The target, a 4Fe-4S ferredoxin-type domain-containing protein: MKKQYGLVIDQERCIGCEACTVACKNENKGVRGFIRVSTLNTPQKDTPAGVFPNLKMIFLPALCNHCENPPCAKACPLEAIIKEDIGLVILDEETCDGCQTCLDACPYGAIAFNDEKNKAEKCNFCRHRIEEELEPFCVICCEGQAIHFGDLNNPGSNVSQMLTEGNGYTLKPEAGTKPANYYLPPKEPRGL

The starting design, a 64-residue helical minibinder: DNMPLIKKIARKINRKIRYFKKKGGEEKKIRKLRILRKRLMIVWRKGGDYKKLMIILKKVDKIQ

Predicted structure:
């Protein structure tokens, strides 16, 4: 079975520190960090027994999902964006014309535009690190140890084992992109 | 629409540029291919006219 690299992001462990964003920008010298952390508010519980709403801080570190059906690659007229064998979606800057069609096609907002170069830029899954058998830099720098990397086609990998509980989800599954990255939702509050 | 033909021409251009870069000493051919890639984008933005695309394809195929 071919390798399919992906991330499993444990939202319970994410503390919203954005160390991953800074790490990504520094490692890849991009126009911005290609992983970005947003805050999601959990639905508040309002019970008749006088319980006040509990605002739980839920964070979502979002990045390119390295989709199996990448709309960015489909949209690119110059074939500057390619789905590669180990599951990476890679943008070739030299080929890119700067038309920005891929930015519009991505439902995740994961593609940035570098105005100085007139080029699109995106997460490359730290390919240069993976080729050296290292982990993506956002994984290494995660303060909460929330971001996990591995081969999703290897049942023995940590990421595959994390998904066996069946609660993992992908972003915008209705878009049909088939993301490689999965998220584990935070645990439900107990007795509060 | 002619998006499959546009992508085919782009793939040929990109493959030839990679080949000539690896071979070395073919900067003139690489420049011609880059110009054709820009023309491909102009044609694409204007609706991807088949006749104009075929002209570009012929020019790409002549660069050997």
């Amino acid at each position: 079975m071919k390798k399919q690299y992906g991330l499993v992001i444990d939202q319970e462990r994410c503390i919203g520190c954005e160390a991953c964003t800074v790490a990504c920008k520094n490692e890849n010298k991009g126009v911005r960090g290609f992983i970005r952390v947003s805050t999601l508010n959990t639905p508040q519980k309002d019970t008749p027994a006088g319980v006040f709403p509990n605002l739980k801080m839920i964070f979502l570190p979002a990045l390119c999902n390295h989709c199996e059906n990448p709309p960015c690659a489909k949209a690119c007229p110059l074939e500057a964006i390619i789905k590669e064998d180990i599951g990476l979606v890679i943008l070739d800057e030299e080929t890119c014309d700067g038309c920005q069609t891929c930015l519009d096609a991505c439902p995740y907002g994961a593609i940035a535009f570098n105005d100085e170069k007139n080029k699109a830029e995106k997460c490359n899954f730290c390919r240069h690190r993976i080729e050296e058998e290292l982990e993506p830099f956002c994984v290494i720098c995660c303060e909460g140890q929330a971001i996990h990397f591995g081969d999703l086609n290897n049942p023995g990998s940590n990421v595959s084992q994390m998904l066996t509980e069946g609660n993992g989800y992908t972003l915008k599954p209705e878009a049909g992109t088939k993301p490689a990255n999965y998220y584990l939702p935070p645990k439900e509050p107990r007795g509060l | 629409d002619n998006m499959p033909l546009i992508k085919k021409i782009a793939r040929k251009i990109n493959r030839k540029i990679r080949y000539f870069k690896k071979k070395g000493g073919e900067e003139k051919k690489i420049r011609k291919l880059r110009i054709l890639r820009k023309r491909l984008m102009i044609v694409w933005r204007k609706g991807g006219d088949y006749k104009k695309l075929m002209i570009i394809l012929k020019k790409v195929d002549k660069i050997q």

The site centred on a target loop presenting Pro77 and Leu78, flanked by the acidic Glu79, Glu94 and Asp97. Binder helix 1 lay along the target's Ala73 to Glu79 stretch, while helix 2 met the same loop and reached across to the segment from Glu94 to Thr101. All complexes described here were computed models, and every outcome is a prediction rather than a measurement. Each mutant was built on the best binder so far, the reference, and compared with it.

The first mutant was Leu40→Ile + Lys62→Arg. Leu40, on helix 2, only grazed the target's Leu78, and Lys62, on helix 3, made no lasting contact. Predicted binding was improved, and the pair was carried forward. Ile40 now rested against Leu78 while Arg62 stayed clear of the target. A snugger hydrophobic fit is plausible, although the two substitutions were not tested separately.

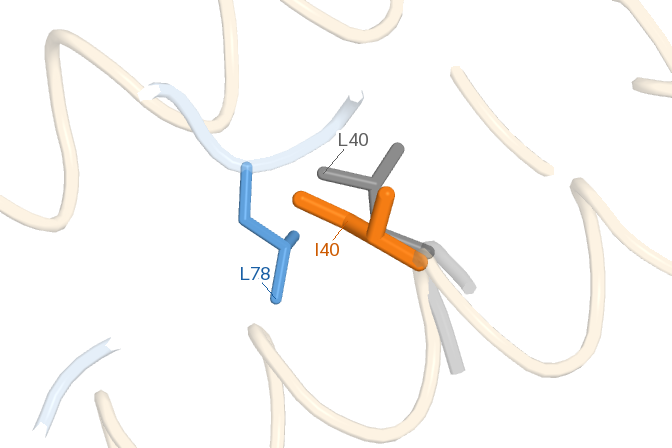
Leu40→Ile beside Leu78, with the old side chain in gray, the new one in orange and the target in blue. Dashes in these pictures mark polar contacts in a single prediction; the text counts only contacts that most of the models share.

Ile35→Arg changed a helix 2 residue that had no stable partner on the target. It was predicted to be advantageous and joined the reference. The arginine found no partner either, so contacts do not explain the gain; extra positive charge near an acidic site may have helped.

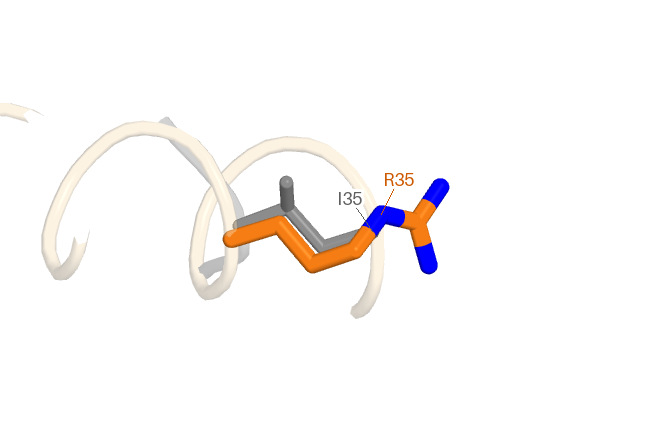
Ile35→Arg, with no target residue near enough to show.

In Arg37→Glu + Lys38→Val, the lysine had been free of the target, whereas the arginine lay against its Leu78 and Thr95 and held Glu94 by a salt bridge and a backbone hydrogen bond. Predicted binding was sharply reduced, and the binder could not be placed reliably. A carboxylate facing Glu94 would probably be repelled, though the valine may have contributed.

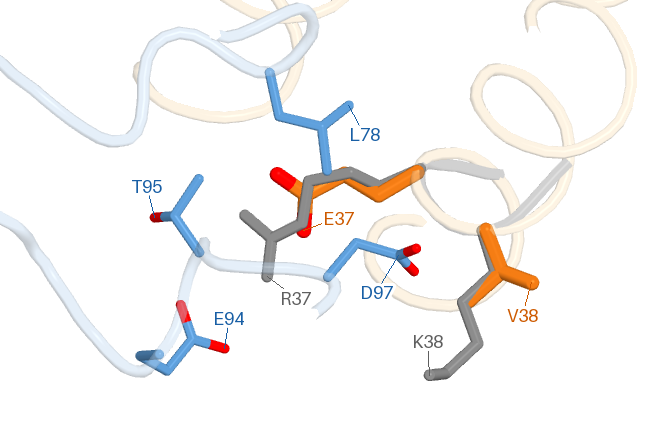
Arg37→Glu + Lys38→Val, superposed on the reference pose near target Leu78, Glu94, Thr95 and Asp97.

Arg39→Glu + Trp44→Phe paired a position outside the interface with a tryptophan covering the target's Pro77, Cys99 and Thr101. Predicted binding was essentially unchanged, and the reference was retained. Phe44 kept Pro77 and Thr101 but no longer reached Cys99, suggesting that a smaller aromatic ring could do most of the job.

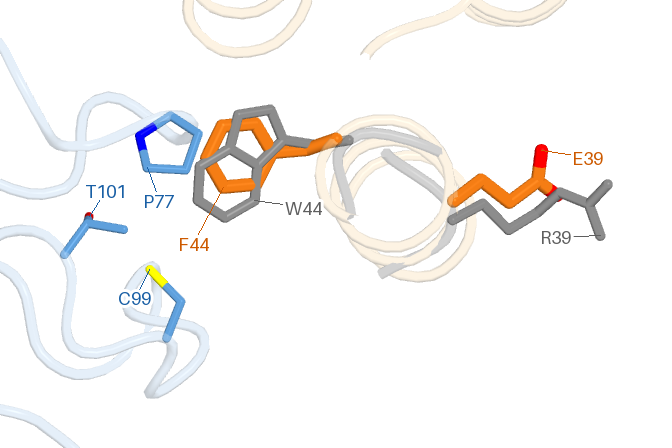
Trp44→Phe + Arg39→Glu, with target Pro77, Cys99 and Thr101.

Next came Lys7→Phe + Ile40→Glu. Lys7 had hydrogen-bonded to the target backbone at Ala73 and Lys74 and paired with Glu79, while Ile40 touched Leu78. The combination was predicted to be severely damaging, and no trustworthy complex emerged. Either change could be responsible: phenylalanine cannot replace lysine's polar bonds, and glutamate would put a charge against a hydrophobic side chain.

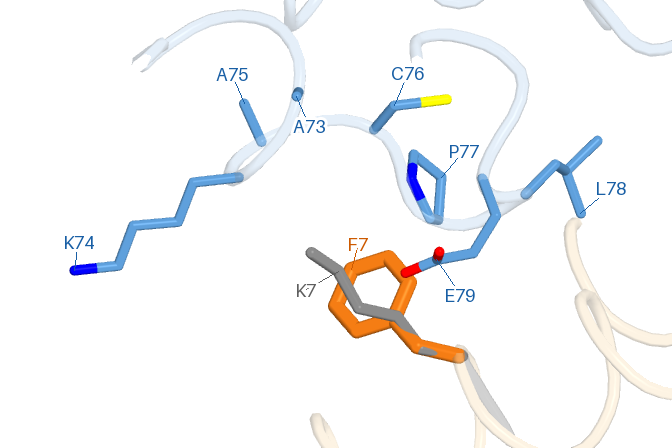
Lys7→Phe, overlaid on the reference pose beside target residues Ala73 through Glu79.

Arg11→Asn replaced a helix 1 residue that leaned on the target's Glu79 and formed a salt bridge with it. This alone greatly reduced predicted binding and left the binding mode uncertain. Asparagine is short and neutral, so it probably lacked both the reach and the charge to engage Glu79.

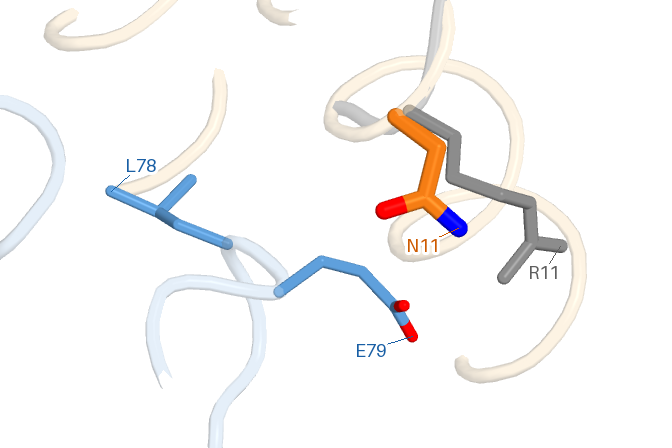
Arg11→Asn on the reference pose, near target Leu78 and Glu79.

Arg34→Gly + Met41→His altered a salt bridge partner of the target's Glu94 and a methionine nestled among its Pro77, Leu78, Asp97 and Cys99. Predicted binding was strongly reduced. Gly34 made no lasting contact. His41 hydrogen-bonded to Asp97 and still touched Cys99 but gave up Pro77 and Leu78, and binder Arg45 lost its salt bridge to Asp97. The new hydrogen bond apparently could not repay those losses, and glycine may also have loosened the helix.

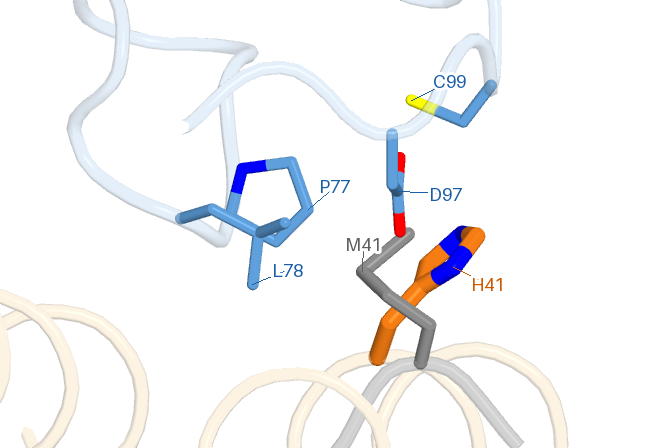
Met41→His among target Pro77, Leu78, Asp97 and Cys99.

In Asn14→His + Lys21→Ala, the asparagine had hydrogen-bonded to the backbone of target Leu78, and the lysine had only brushed Glu94. The pair was predicted to be highly damaging, with no dependable placement of the binder. A bulkier ring might not reproduce the amide's bonding geometry, but the loss of Lys21 could matter as much.

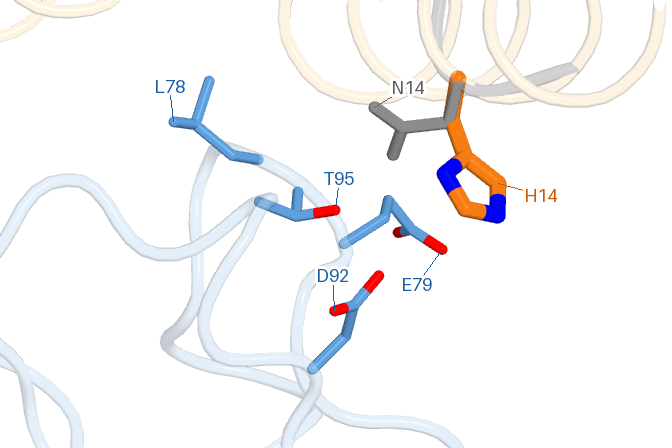
Asn14→His, superposed on the reference pose with target Leu78, Glu79, Asp92 and Thr95.

Arg11→Pro again replaced the arginine paired with the target's Glu79. Predicted binding was greatly reduced, and the complex was poorly defined. Besides removing the charge, proline lacks a backbone amide hydrogen and would likely distort helix 1.

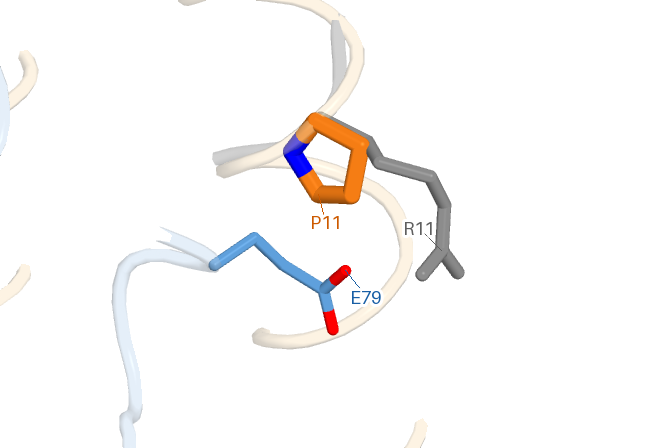
Arg11→Pro on the reference pose, opposite target Glu79.

Lys21→Val changed only the lysine at the fringe of the target's Glu94. It was predicted to be very damaging and yielded no reliable arrangement. So slight a contact hardly explains this. Longer-range attraction to the acidic patch may have been lost, which would also fit the earlier mutant carrying alanine here.

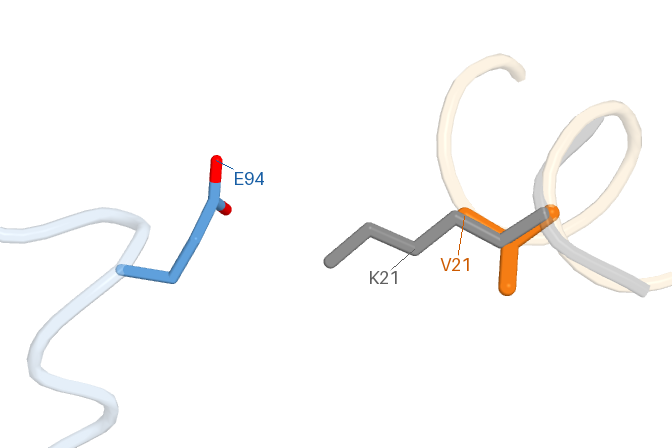
Lys21→Val, overlaid on the reference pose near target Glu94.

Arg39→Glu + Tyr50→Glu involved residues on helices 2 and 3, neither in sustained contact with the target. Predicted binding was improved, and this mutant became the reference. Neither glutamate engaged the target, so any benefit was presumably indirect, perhaps better charge balance within a very basic binder. Glu39 had earlier brought no gain alongside Phe44, but Glu50 was never tested alone.

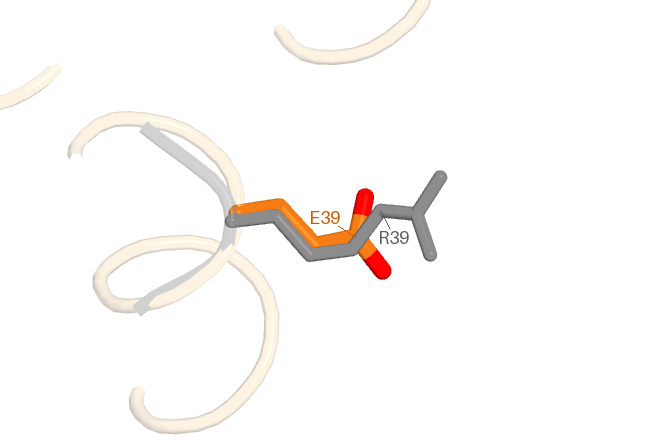
Arg39→Glu, with no target residue within drawing range.

Ala10→Leu enlarged a helix 1 side chain that sat against the target's Leu78. Predicted binding was drastically reduced, and no convincing complex was obtained. The helix probably approached the loop too closely here to leave room for leucine.

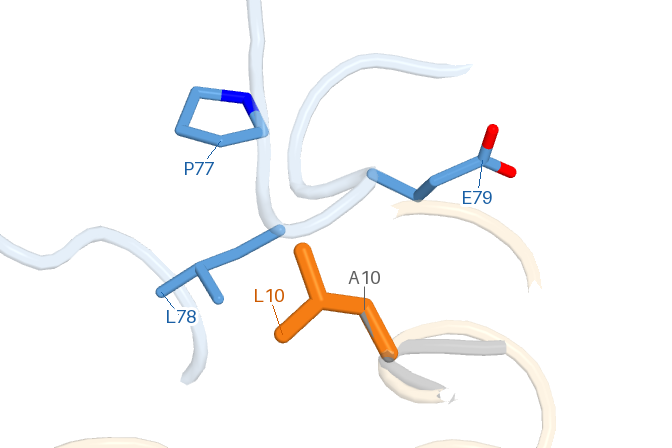
Ala10→Leu on the reference pose, against target Pro77, Leu78 and Glu79.

Met41→Tyr + Trp44→Leu exchanged two residues that shared the target's Pro77 and Cys99, with the methionine also on Leu78 and Asp97 and the tryptophan on Thr101. The exchange was predicted to be severely damaging and left the binder's position unresolved. A rigid tyrosine may not fit where methionine could bend, and leucine offers less surface than an aromatic ring.

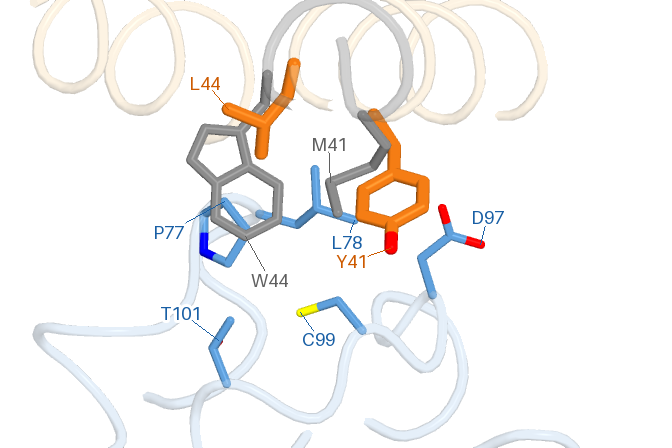
Met41→Tyr + Trp44→Leu, with target Pro77, Leu78, Asp97, Cys99 and Thr101.

In Ile6→Val + Arg11→Gln, the old residues had contacted the target's Pro77 and Glu79, respectively. Predicted binding was reduced, though less than with asparagine or proline at position 11. Val6 still touched Pro77, and Gln11 lay against Glu79 without a salt bridge. The missing charge was the likelier cause, with glutamine's length perhaps limiting the harm.

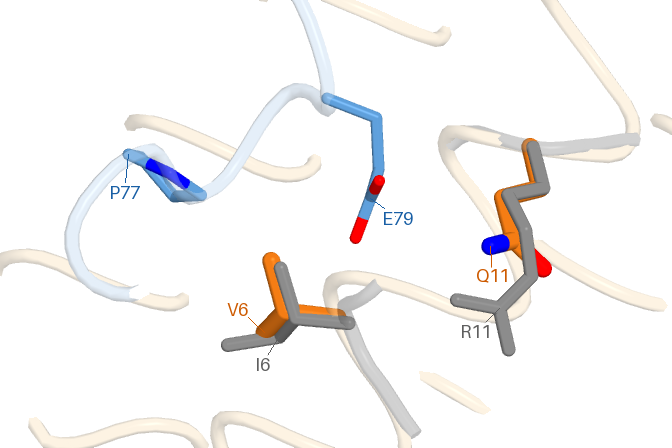
Arg11→Gln + Ile6→Val, beside target Glu79 and Pro77.

Arg34→Ala + Arg37→Lys replaced both arginines that paired with the target's Glu94. Predicted binding was heavily reduced. Ala34 lost touch with the target, while Lys37 kept Leu78 and hydrogen-bonded to the backbone of Glu94 and Thr95 but made no salt bridge. Binder Lys21 gained one to Glu94, apparently too little to stand in for the arginines.

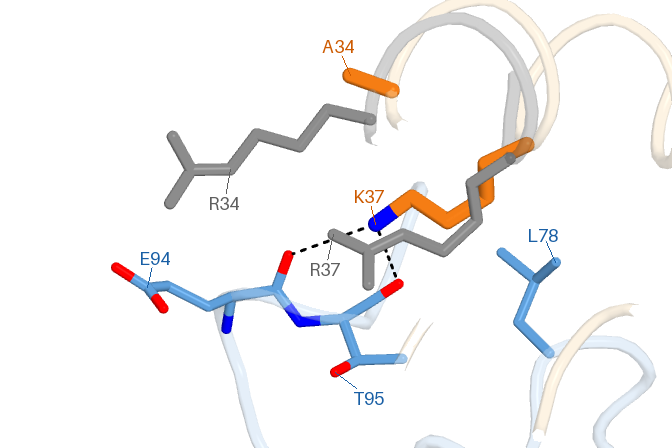
Arg37→Lys + Arg34→Ala, with target Leu78, Glu94 and Thr95.

Ala10→Ser + Arg11→Lys changed the neighbours facing the target's Leu78 and Glu79. Together they were predicted to be strongly damaging, and no credible pose was found. Serine's hydroxyl may suit Leu78 poorly, or lysine may not mimic arginine's broad guanidinium group. Conserving approximate size and charge was not enough.

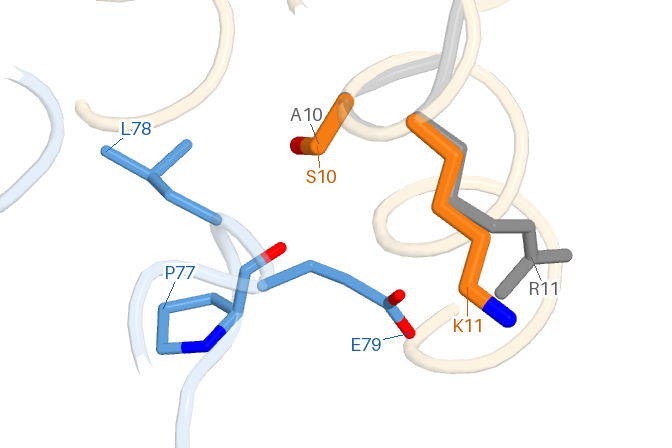
Arg11→Lys + Ala10→Ser, superposed on the reference pose by target Pro77, Leu78 and Glu79.

Arg34→Tyr + Arg37→Asn revisited the two arginines holding the target's Glu94. Predicted binding was much reduced, with no well-defined complex. Both replacements are neutral, and asparagine was probably too short to reproduce Arg37's packing against Leu78 and Thr95.

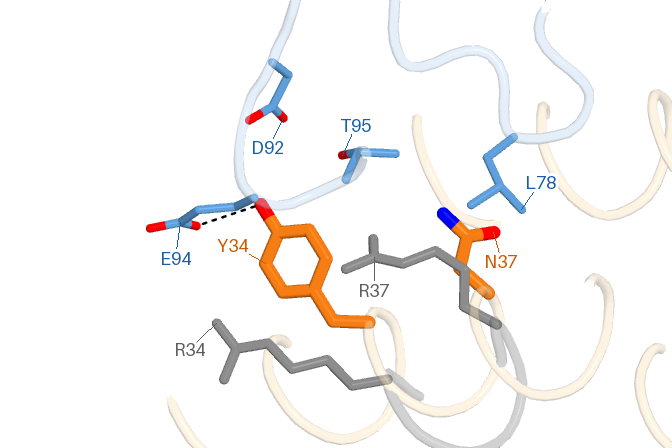
Arg37→Asn + Arg34→Tyr, near target Leu78, Asp92, Glu94 and Thr95.

Ile6→Thr put a smaller, more polar residue where isoleucine had met the target's Pro77. It was predicted to be tolerated, leaving the reference in place. Thr6 kept that contact, binder Lys7 now touched Pro77 too, and Trp44 slipped off Cys99. Threonine's similarly branched shape may have sufficed.

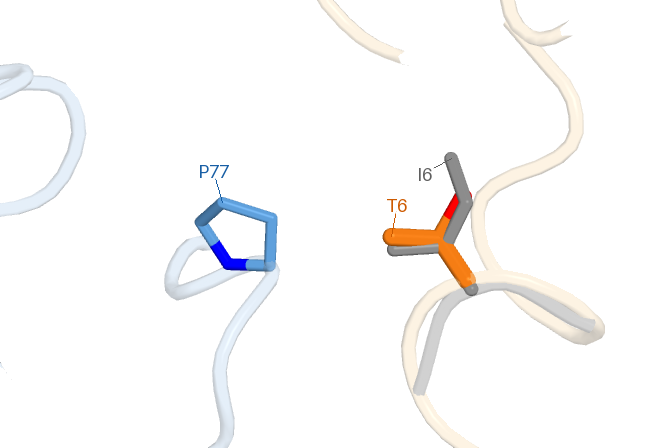
Ile6→Thr next to target Pro77.

The best design overall carried Leu40→Ile + Lys62→Arg + Ile35→Arg + Arg39→Glu + Tyr50→Glu. Its predicted binding was greatly improved over the start, and its interface was modelled with confidence.

Its sequence: DNMPLIKKIARKINRKIRYFKKKGGEEKKIRKLRRLRKEIMIVWRKGGDEKKLMIILKKVDRIQ

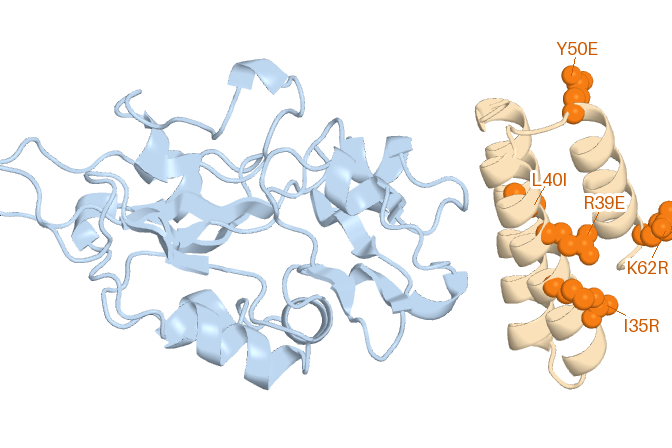
The final complex, with the target in pale blue, the binder in pale orange and the substituted side chains as orange spheres.

For this target, the predictions favored a hydrophobic grip on Pro77 and Leu78, surrounded by basic side chains. On the binder, that meant Met3 and Ile6 against Pro77, a small Ala10 against Leu78, a flexible Met41 spanning both, and an aromatic residue at 44. Threonine at 6 and phenylalanine at 44 appeared acceptable. Around this core, the models favored Arg11 facing the target's Glu79, Arg34 and Arg37 facing Glu94 with Lys21 nearby, and Arg45 facing Asp97, while Lys7 and Asn14 bonded to the target backbone.

The predicted gains came from the rim of the interface and beyond it, with the central residues left intact. The models argued against bulk at binder position 10, proline or neutral amides at 11, and valine at 21. Less certainly, since these came in pairs, they also disfavored replacing Met41 or the arginines around Glu94, and placing an acid at 37 or 40.